# Nanobody design review: TRAF3-interacting protein 1

The target is TRAF3-interacting protein 1 from a fish of the group Euteleosteomorpha, and the sequence may cover only one domain.

Target sequence: MNGSVAKKTQDTLGKVIKKPPLTEKLLTKPPFRYLHDIFSEVIRTTGFMKGLYVETEMKSDNVKDKDAKIAFLQKAMDVVMLVSGEPLSAKPARIVAGHEPEKTNELLQAIAKCCLNKVCLFGKIHVHVHARSYTTYTHMNTHT

The site combines a helix bearing charged and hydrophobic side chains with neighboring loops. The binder is a nanobody, and both chains are numbered sequentially, without an antibody scheme.

Starting design: EVQLVESGGGLVQAGGSLRLSCVASGISYNIPAMAWYRQPPGNERDWVATIVYNLIQYADSVKGRFTVSRDNAKNTLYLQMNSLEPEDTATYYCWDFKKNIWGQGTLVTVSS

Predicted complex (target, then binder):
Amino acid sequence: MNGSVAKKTQDTLGKVIKKPPLTEKLLTKPPFRYLHDIFSEVIRTTGFMKGLYVETEMKSDNVKDKDAKIAFLQKAMDVVMLVSGEPLSAKPARIVAGHEPEKTNELLQAIAKCCLNKVCLFGKIHVHVHARSYTTYTHMNTHT
Amino acid sequence: EVQLVESGGGLVQAGGSLRLSCVASGISYNIPAMAWYRQPPGNERDWVATIVYNLIQYADSVKGRFTVSRDNAKNTLYLQMNSLEPEDTATYYCWDFKKNIWGQGTLVTVSS
């Protein structure tokens, strides 16, 4: 993975969370537990994605099998795409397998962007709904 | 092919209640992100509520009066509308975010 990709993650997500450490080593090959720790800290620090996961999902020891890890990542990706209005190319199954660190970092950077723009979970939904719909759309911006 | 069909609209007096349904058809449908919108007569379509997995958000104008719920076994999204006001008069639509499809709407008329 290119070191500039990890640097970008450090520069964006590092403004949102203080832990776990965003080291180049871990960002280049992020284990699932590391990603779970990052998401938990994002929720705790910013409230972004708060309530998305049930209590059992919030404990990494309960998210052990491949399908549970894939579902965990897919939930976050769905929220990020809905809030940002931009597609994500990451494949949860490949992230869980330890592949595609660049695409994993893109997901982390997109999460950081949502947090830094002070986007409430649903504050941008109406804007991006309008951008995707060519039918009547009556509400342009719900972010406050 | 996935289709959304709203039902449960009708004429109700102010202070009354209605429950709208949005049935999603088209087998193997997962509805992780859906919304309710409404279009008052002669006006633009307004956002009412959104549900994404376990997350629910309401427009300020309906918060505390309207409740969204979902029955995944029936592929049905509900909108419980209590304490209805004449300003709630509109055609109500459900919308699927991922497929970008709308239902045909159900008319709610609230008389004073």

At the start, binder Y53 in CDR2 hydrogen-bonds to D78 on the target helix, and binder K98 in CDR3 forms a salt bridge with the same aspartate. Binder F97 and W95 rest against target L82 and V129, respectively. However plausible, all structures and binding effects here are predictions, not measurements.

## 1. L55Q, Q57K and K98N

With L55Q, Q57K and K98N, predicted binding is much weaker. In the starting design, binder L55 and Q57 lie against target F122, while binder K98 pairs with target D78. The variant cannot be placed reliably, so lost hydrophobic contact and charge pairing are only possible causes. The start remains the running best.

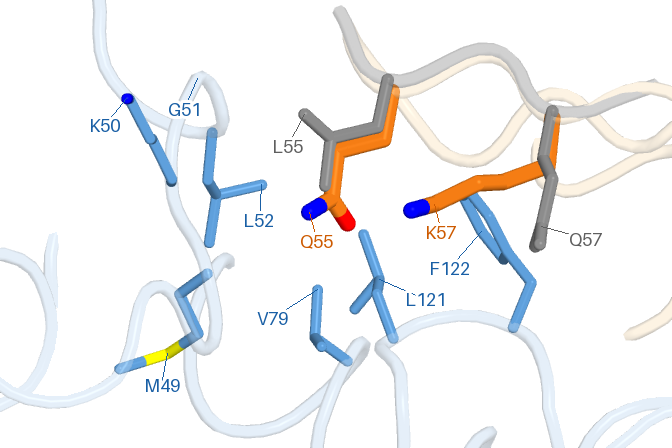
L55Q and Q57K overlaid on the earlier pose near target L52 and F122, with old side chains gray, new ones orange and target residues blue. Throughout, dashed lines are the polar contacts of just the one model drawn; the discussion ignores those that don't recur across predictions.

## 2. P32D and V52A

P32D and V52A leave computed binding about the same and are not kept. Binder position 32 has no stable target contact either way, and position 52 only grazes target V79 and L82. The pose moves and binder N54 gains a hydrogen bond to the target L52 backbone, without evident net benefit.

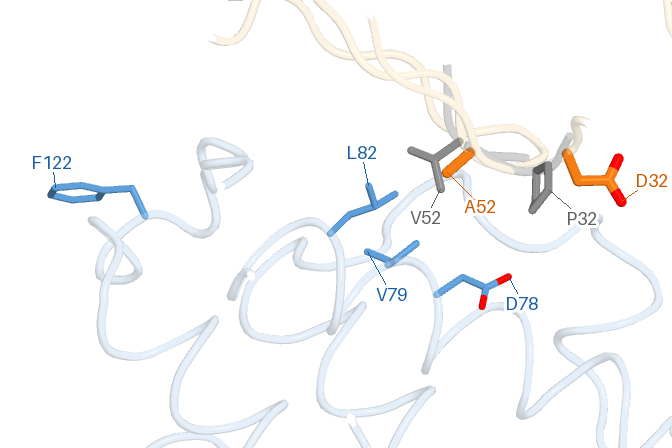
V52A and P32D, with target D78, V79, L82 and F122.

## 3. P32L, N54V and N100L

Together, P32L, N54V and N100L are predicted to diminish binding sharply and are dropped. Beforehand, binder N54 skims the target's G51 loop and binder N100 brushes target R132. These light contacts do not explain the loss, and the variant has no dependable pose.

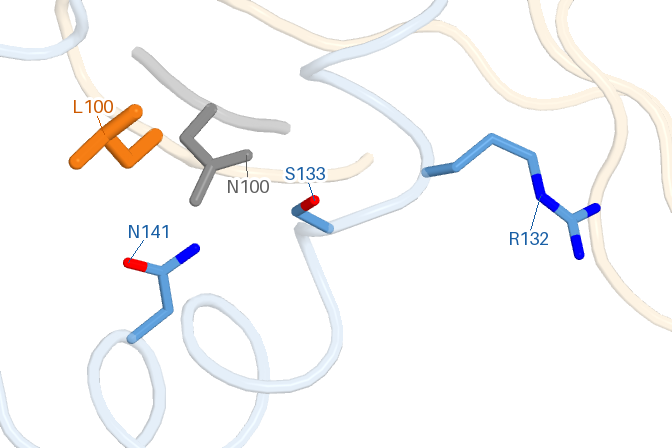
N100L, with target R132, S133 and N141.

## 4. N54Y and I56W

After N54Y and I56W, computed binding goes down, so neither stays. The original residues make only glancing contact, position 54 with the target's G51 loop and position 56 with target F122. Large rings may be hard to fit here, though the new arrangement is uncertain.

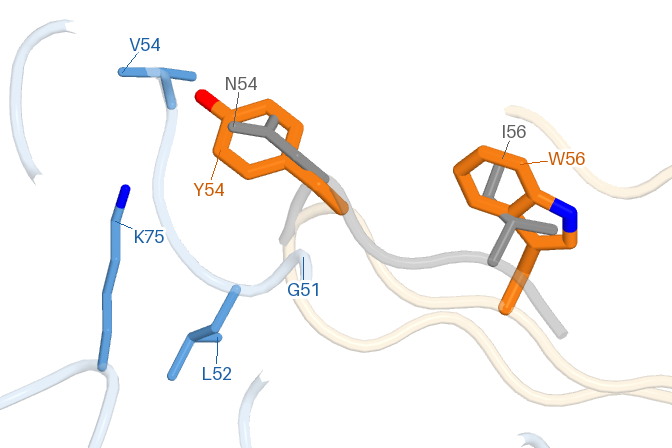
N54Y and I56W, with target G51, L52, V54 and K75.

## 5. A33M and N54S

A33M and N54S are predicted to strengthen binding, giving a new running best. In a shifted pose, binder M33 reaches target D78 and L82, where alanine has no lasting contact. Binder S54 hydrogen-bonds to the backbone of target G51 and L52, which asparagine only brushes. Either the longer hydrophobic side chain or the compact hydroxyl could be responsible.

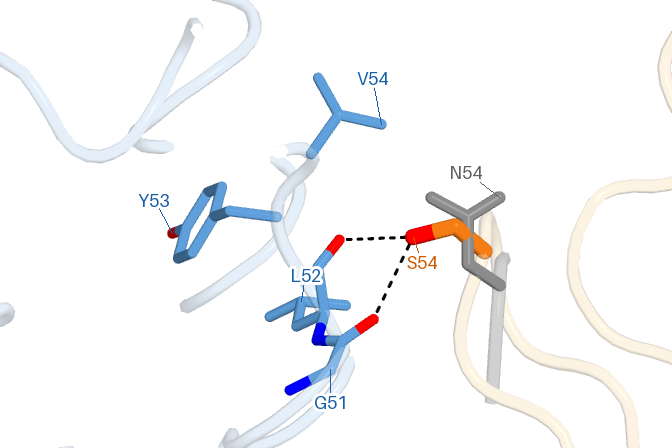
N54S, with target G51, L52, Y53 and V54.

## 6. L55Y

L55Y alone is predicted to boost binding and is carried forward. Tyrosine keeps leucine's contacts with target G51 and F122, adds target I125, and forms a backbone-to-backbone hydrogen bond with G51. Binder Q57 also gains a hydrogen bond to target H126. The ring probably helps by spanning the two target loops.

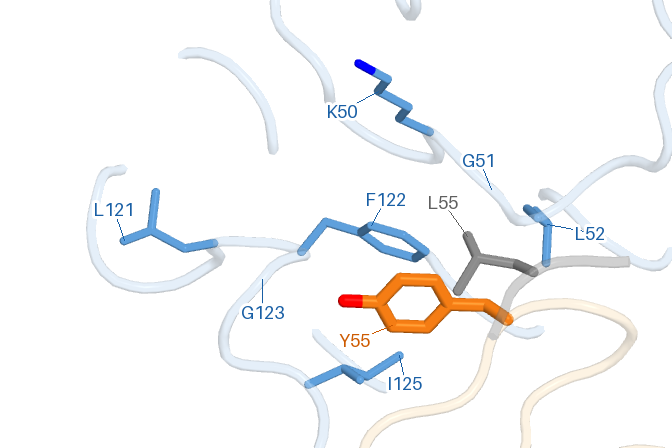
L55Y, with target G51, F122 and I125.

## 7. P32D and Q57E

Computed binding goes up with P32D and Q57E, and both join the running best. Binder Q57 hydrogen-bonds to the backbone of target G123 and H126; the glutamate engages that of target K124, I125 and H126, keeping the bond to the histidine side chain. Binder Y55 gains a bond to the target G123 backbone.

A carboxylate suits a run of backbone NH groups, and binder D32 makes no stable contact, so Q57E is the likelier contributor, although it is never tested alone.

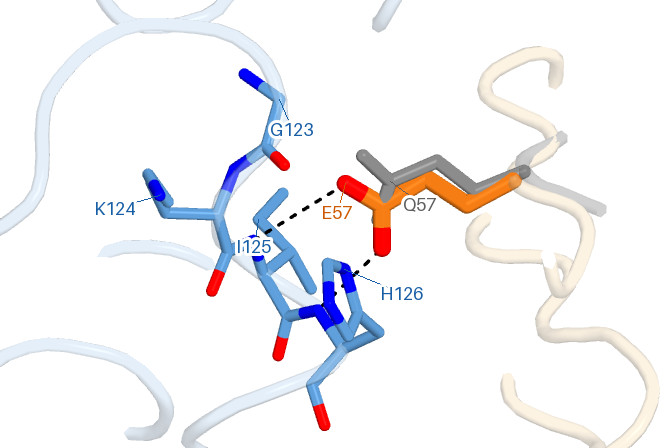
Q57E, with target G123, K124, I125 and H126.

## 8. S54T and K98E

S54T and K98E are predicted to weaken binding greatly and are discarded. No trustworthy pose emerges. Glutamate would turn the salt bridge with target D78 into repulsion, and threonine's extra methyl might disturb serine's bonds to the target's G51 loop.

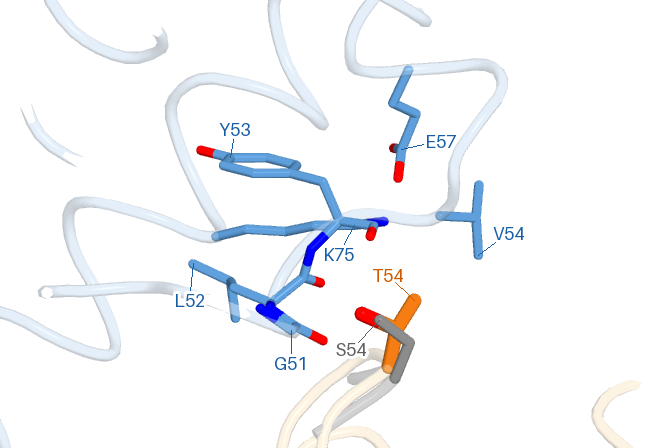
S54T overlaid on the earlier pose, with target G51, L52 and V54.

## 9. Y53W, Y55D and E57D

With Y53W, Y55D and E57D, computed binding goes down steeply, and the running best stands. The variant's placement is unresolved. Plausibly, tryptophan cannot reproduce tyrosine's bond to target D78, binder D55 lacks a ring to cover target I125, and binder D57 falls short of the loop backbone.

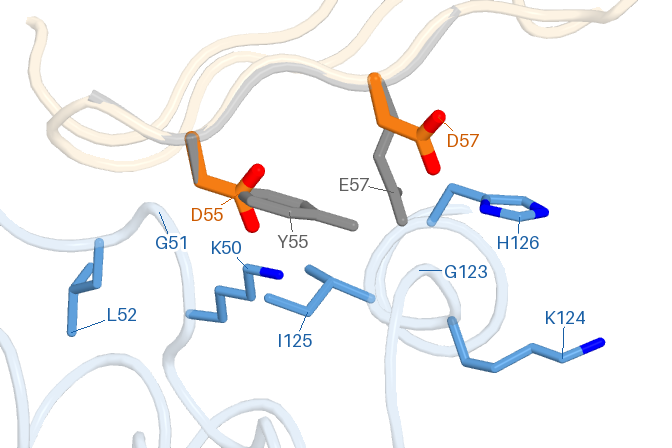
Y55D and E57D overlaid on the earlier pose, with target G51, I125 and H126.

## 10. Y53H and S54Y

Predicted binding is far weaker with Y53H and S54Y, which are set aside. In the running best, binder Y53 bonds to target D78 and binder S54 to the target's G51 loop. Shortening the first and enlarging the second could break those bonds, but there is no reliable structure to confirm it.

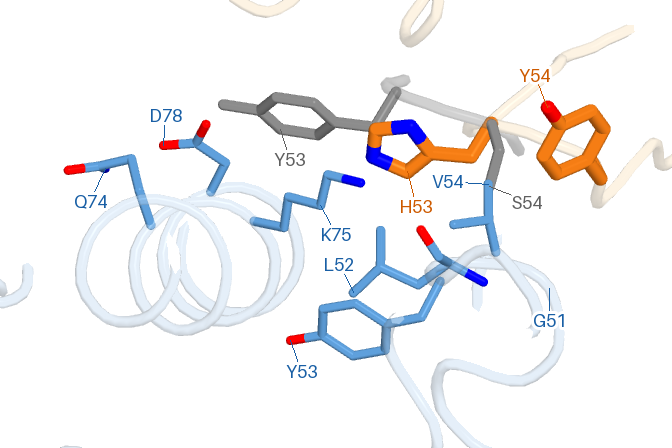
Y53H and S54Y, with target G51, L52, K75 and D78.

## 11. S54H and Y55W

S54H and Y55W are predicted to diminish binding markedly and are not retained. Binder H54 trades serine's hydrogen bonds for contact with target V54. Binder W55 keeps the bond to target G51 and reaches V79, but loses the bond to target G123. The pose shifts, and binder E57 lets go of target K124. Added bulk seems to cost polar contacts.

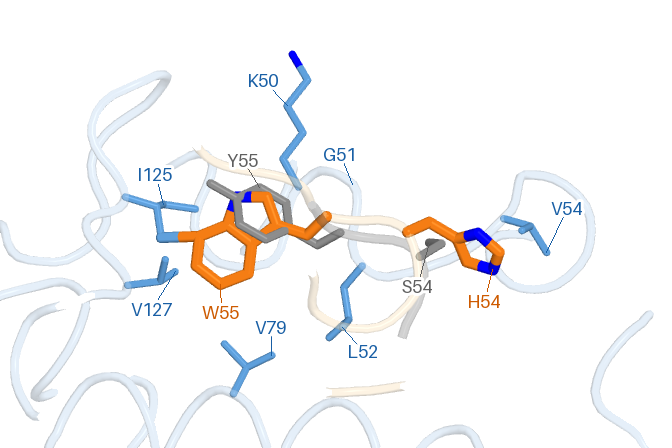
Y55W and S54H, with target G51, V54, V79 and I125.

## 12. S54Y and E57D

S54Y and E57D send computed binding far down, leaving the running best unchanged. Binder Y54 leans on target V54 in place of serine's backbone bonds. Binder D57 still bonds to target H126 but loses the backbone of target K124 through H126, suggesting that the right charge also needs glutamate's reach.

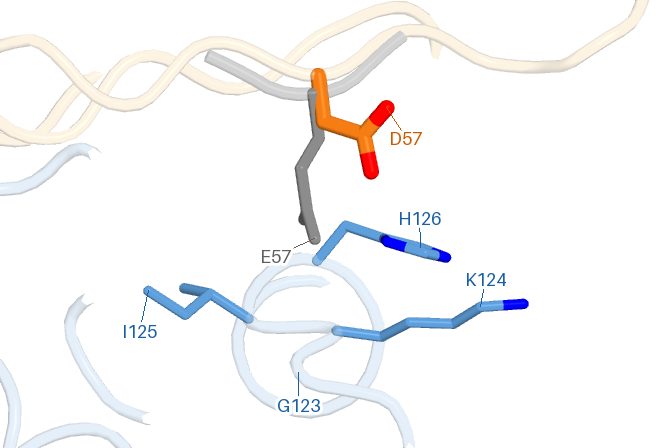
E57D, with target G123, K124, I125 and H126.

## 13. Y55L and W95Y

With Y55L and W95Y, predicted binding is weaker, and neither change is kept. Leucine still touches target G51 and I125 but lacks tyrosine's hydrogen bonds. Binder Y95 retains target V129 while losing tryptophan's contacts with R132 and S133, and the pose moves. The result agrees with design 6, though W95Y may contribute.

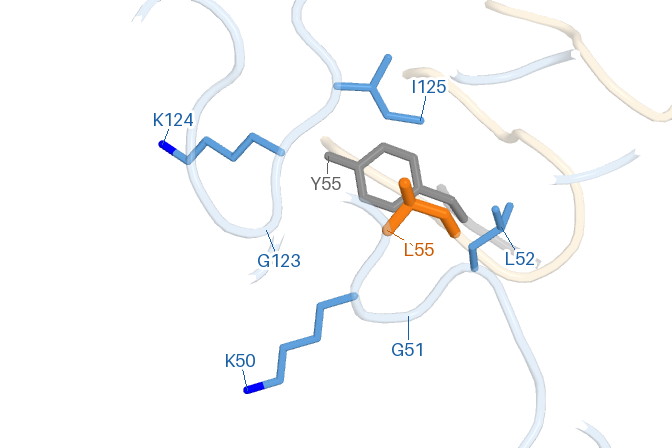
Y55L, with target G51, L52, G123 and I125.

## 14. S54G

S54G by itself is predicted to weaken binding severely, so serine stays. The hydrogen bonds to the backbone of target G51 and L52 disappear. Binder Y55 also stops resting on target G51, and binder F97 loses its backbone bond to target R132. The missing hydroxyl is a likely cause, perhaps compounded by glycine's flexibility.

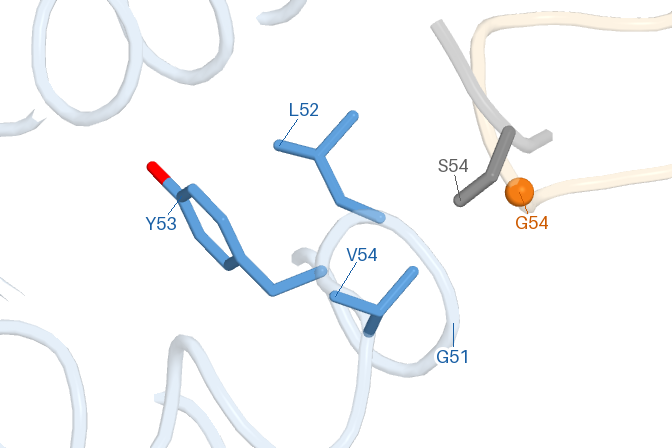
S54G, with target G51, L52, Y53 and V54.

## 15. A35N

Computed binding goes down with A35N, and alanine is retained. Both side chains only graze target V129. Elsewhere, binder Y55 and E57 lose bonds to the backbone of target G123 through I125, so the larger polar residue may act indirectly.

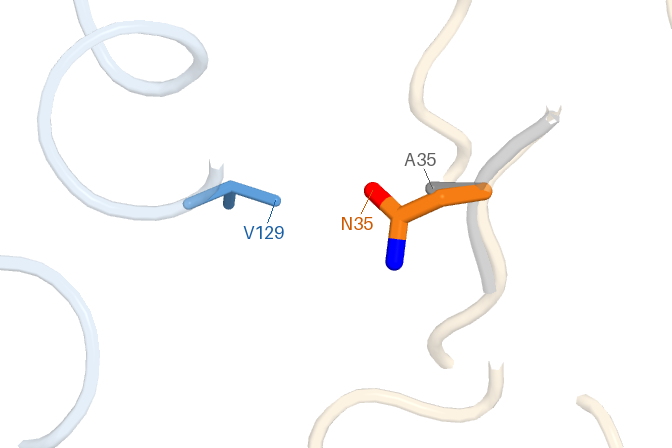
A35N, with target V129.

## 16. V52I, F97Y and N100K

V52I, F97Y and N100K are predicted to boost binding, and this design becomes the running best. Binder I52 remains a marginal contact. Binder Y97 keeps phenylalanine's contacts with target L82 and V129 but not its backbone bond to R132, and binder K100 gives up asparagine's bond to target T136. The pose shifts, leaving binder S54 only lightly touching its loop. These contacts do not explain the gain.

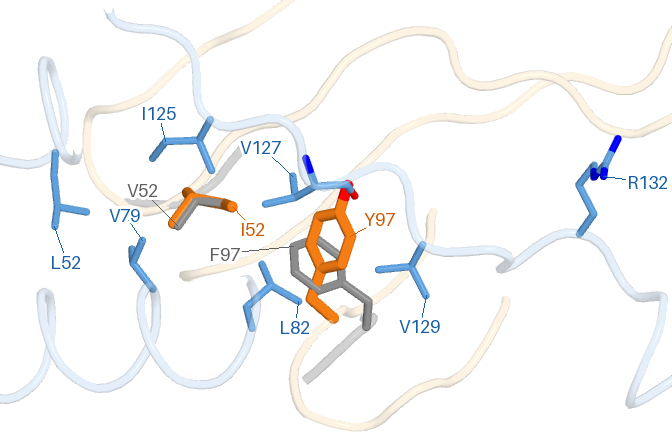
F97Y and V52I, with target V79, L82, V129 and R132.

## 17. S54D and Y55L

After S54D and Y55L, predicted binding is much weaker, and both are dropped. As the pose moves, binder D54 settles against target V54. Binder L55 loses tyrosine's hydrogen bonds to target G51 and I125 and lies against target G51, L121 and F122. Those losses, and a charge near backbone carbonyls, could both matter.

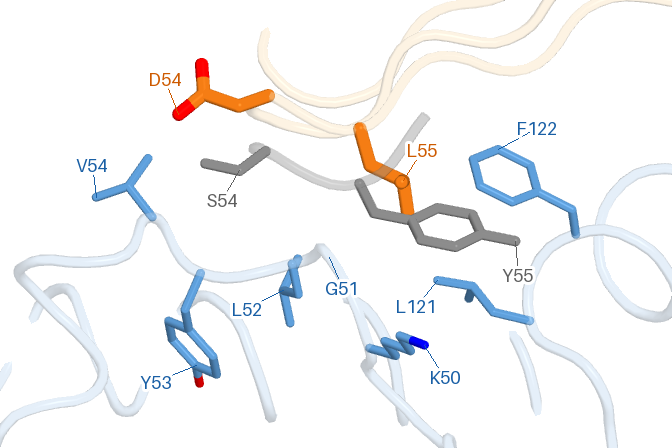
Y55L and S54D, with target G51, V54, L121 and F122.

## The final design

Design 16 is the overall best, with far stronger predicted binding than the start. It carries P32D, A33M, V52I, N54S, L55Y, Q57E, F97Y and N100K.

Final sequence: EVQLVESGGGLVQAGGSLRLSCVASGISYNIDMMAWYRQPPGNERDWVATIIYSYIEYADSVKGRFTVSRDNAKNTLYLQMNSLEPEDTATYYCWDYKKKIWGQGTLVTVSS

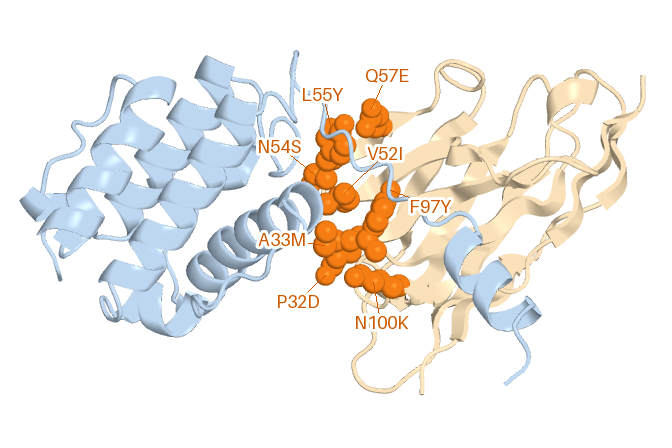
The final complex, with the target pale blue, the binder pale orange and side chains that differ from the start as orange spheres.

## What this target wants from a binder

At the target helix, the predictions favor a hydrogen-bond donor and a positive charge facing D78, supplied by binder Y53 and K98. Binder M33 and Y97 cover target L82. Every design replacing binder Y53 or K98 fares much worse, though always with other changes present. Binder framework residues Y37, E44 and W102 extend the interface over target V129, A131 and Y134.

At the target loops, the clearest preferences are tyrosine at binder position 55, combining ring contact with hydrogen bonding, and a small hydroxyl-bearing serine at 54. Glutamate appears favored at 57. The bonds from binder S54 and E57 are not prominent in the final pose, so their exact roles are less certain.

The predictions argue against glycine or bulky residues at binder position 54, replacing the tyrosine at 55, and asparagine at 35. On evidence from combined changes only, they also disfavor shortening binder E57 to aspartate and placing a negative charge opposite target D78.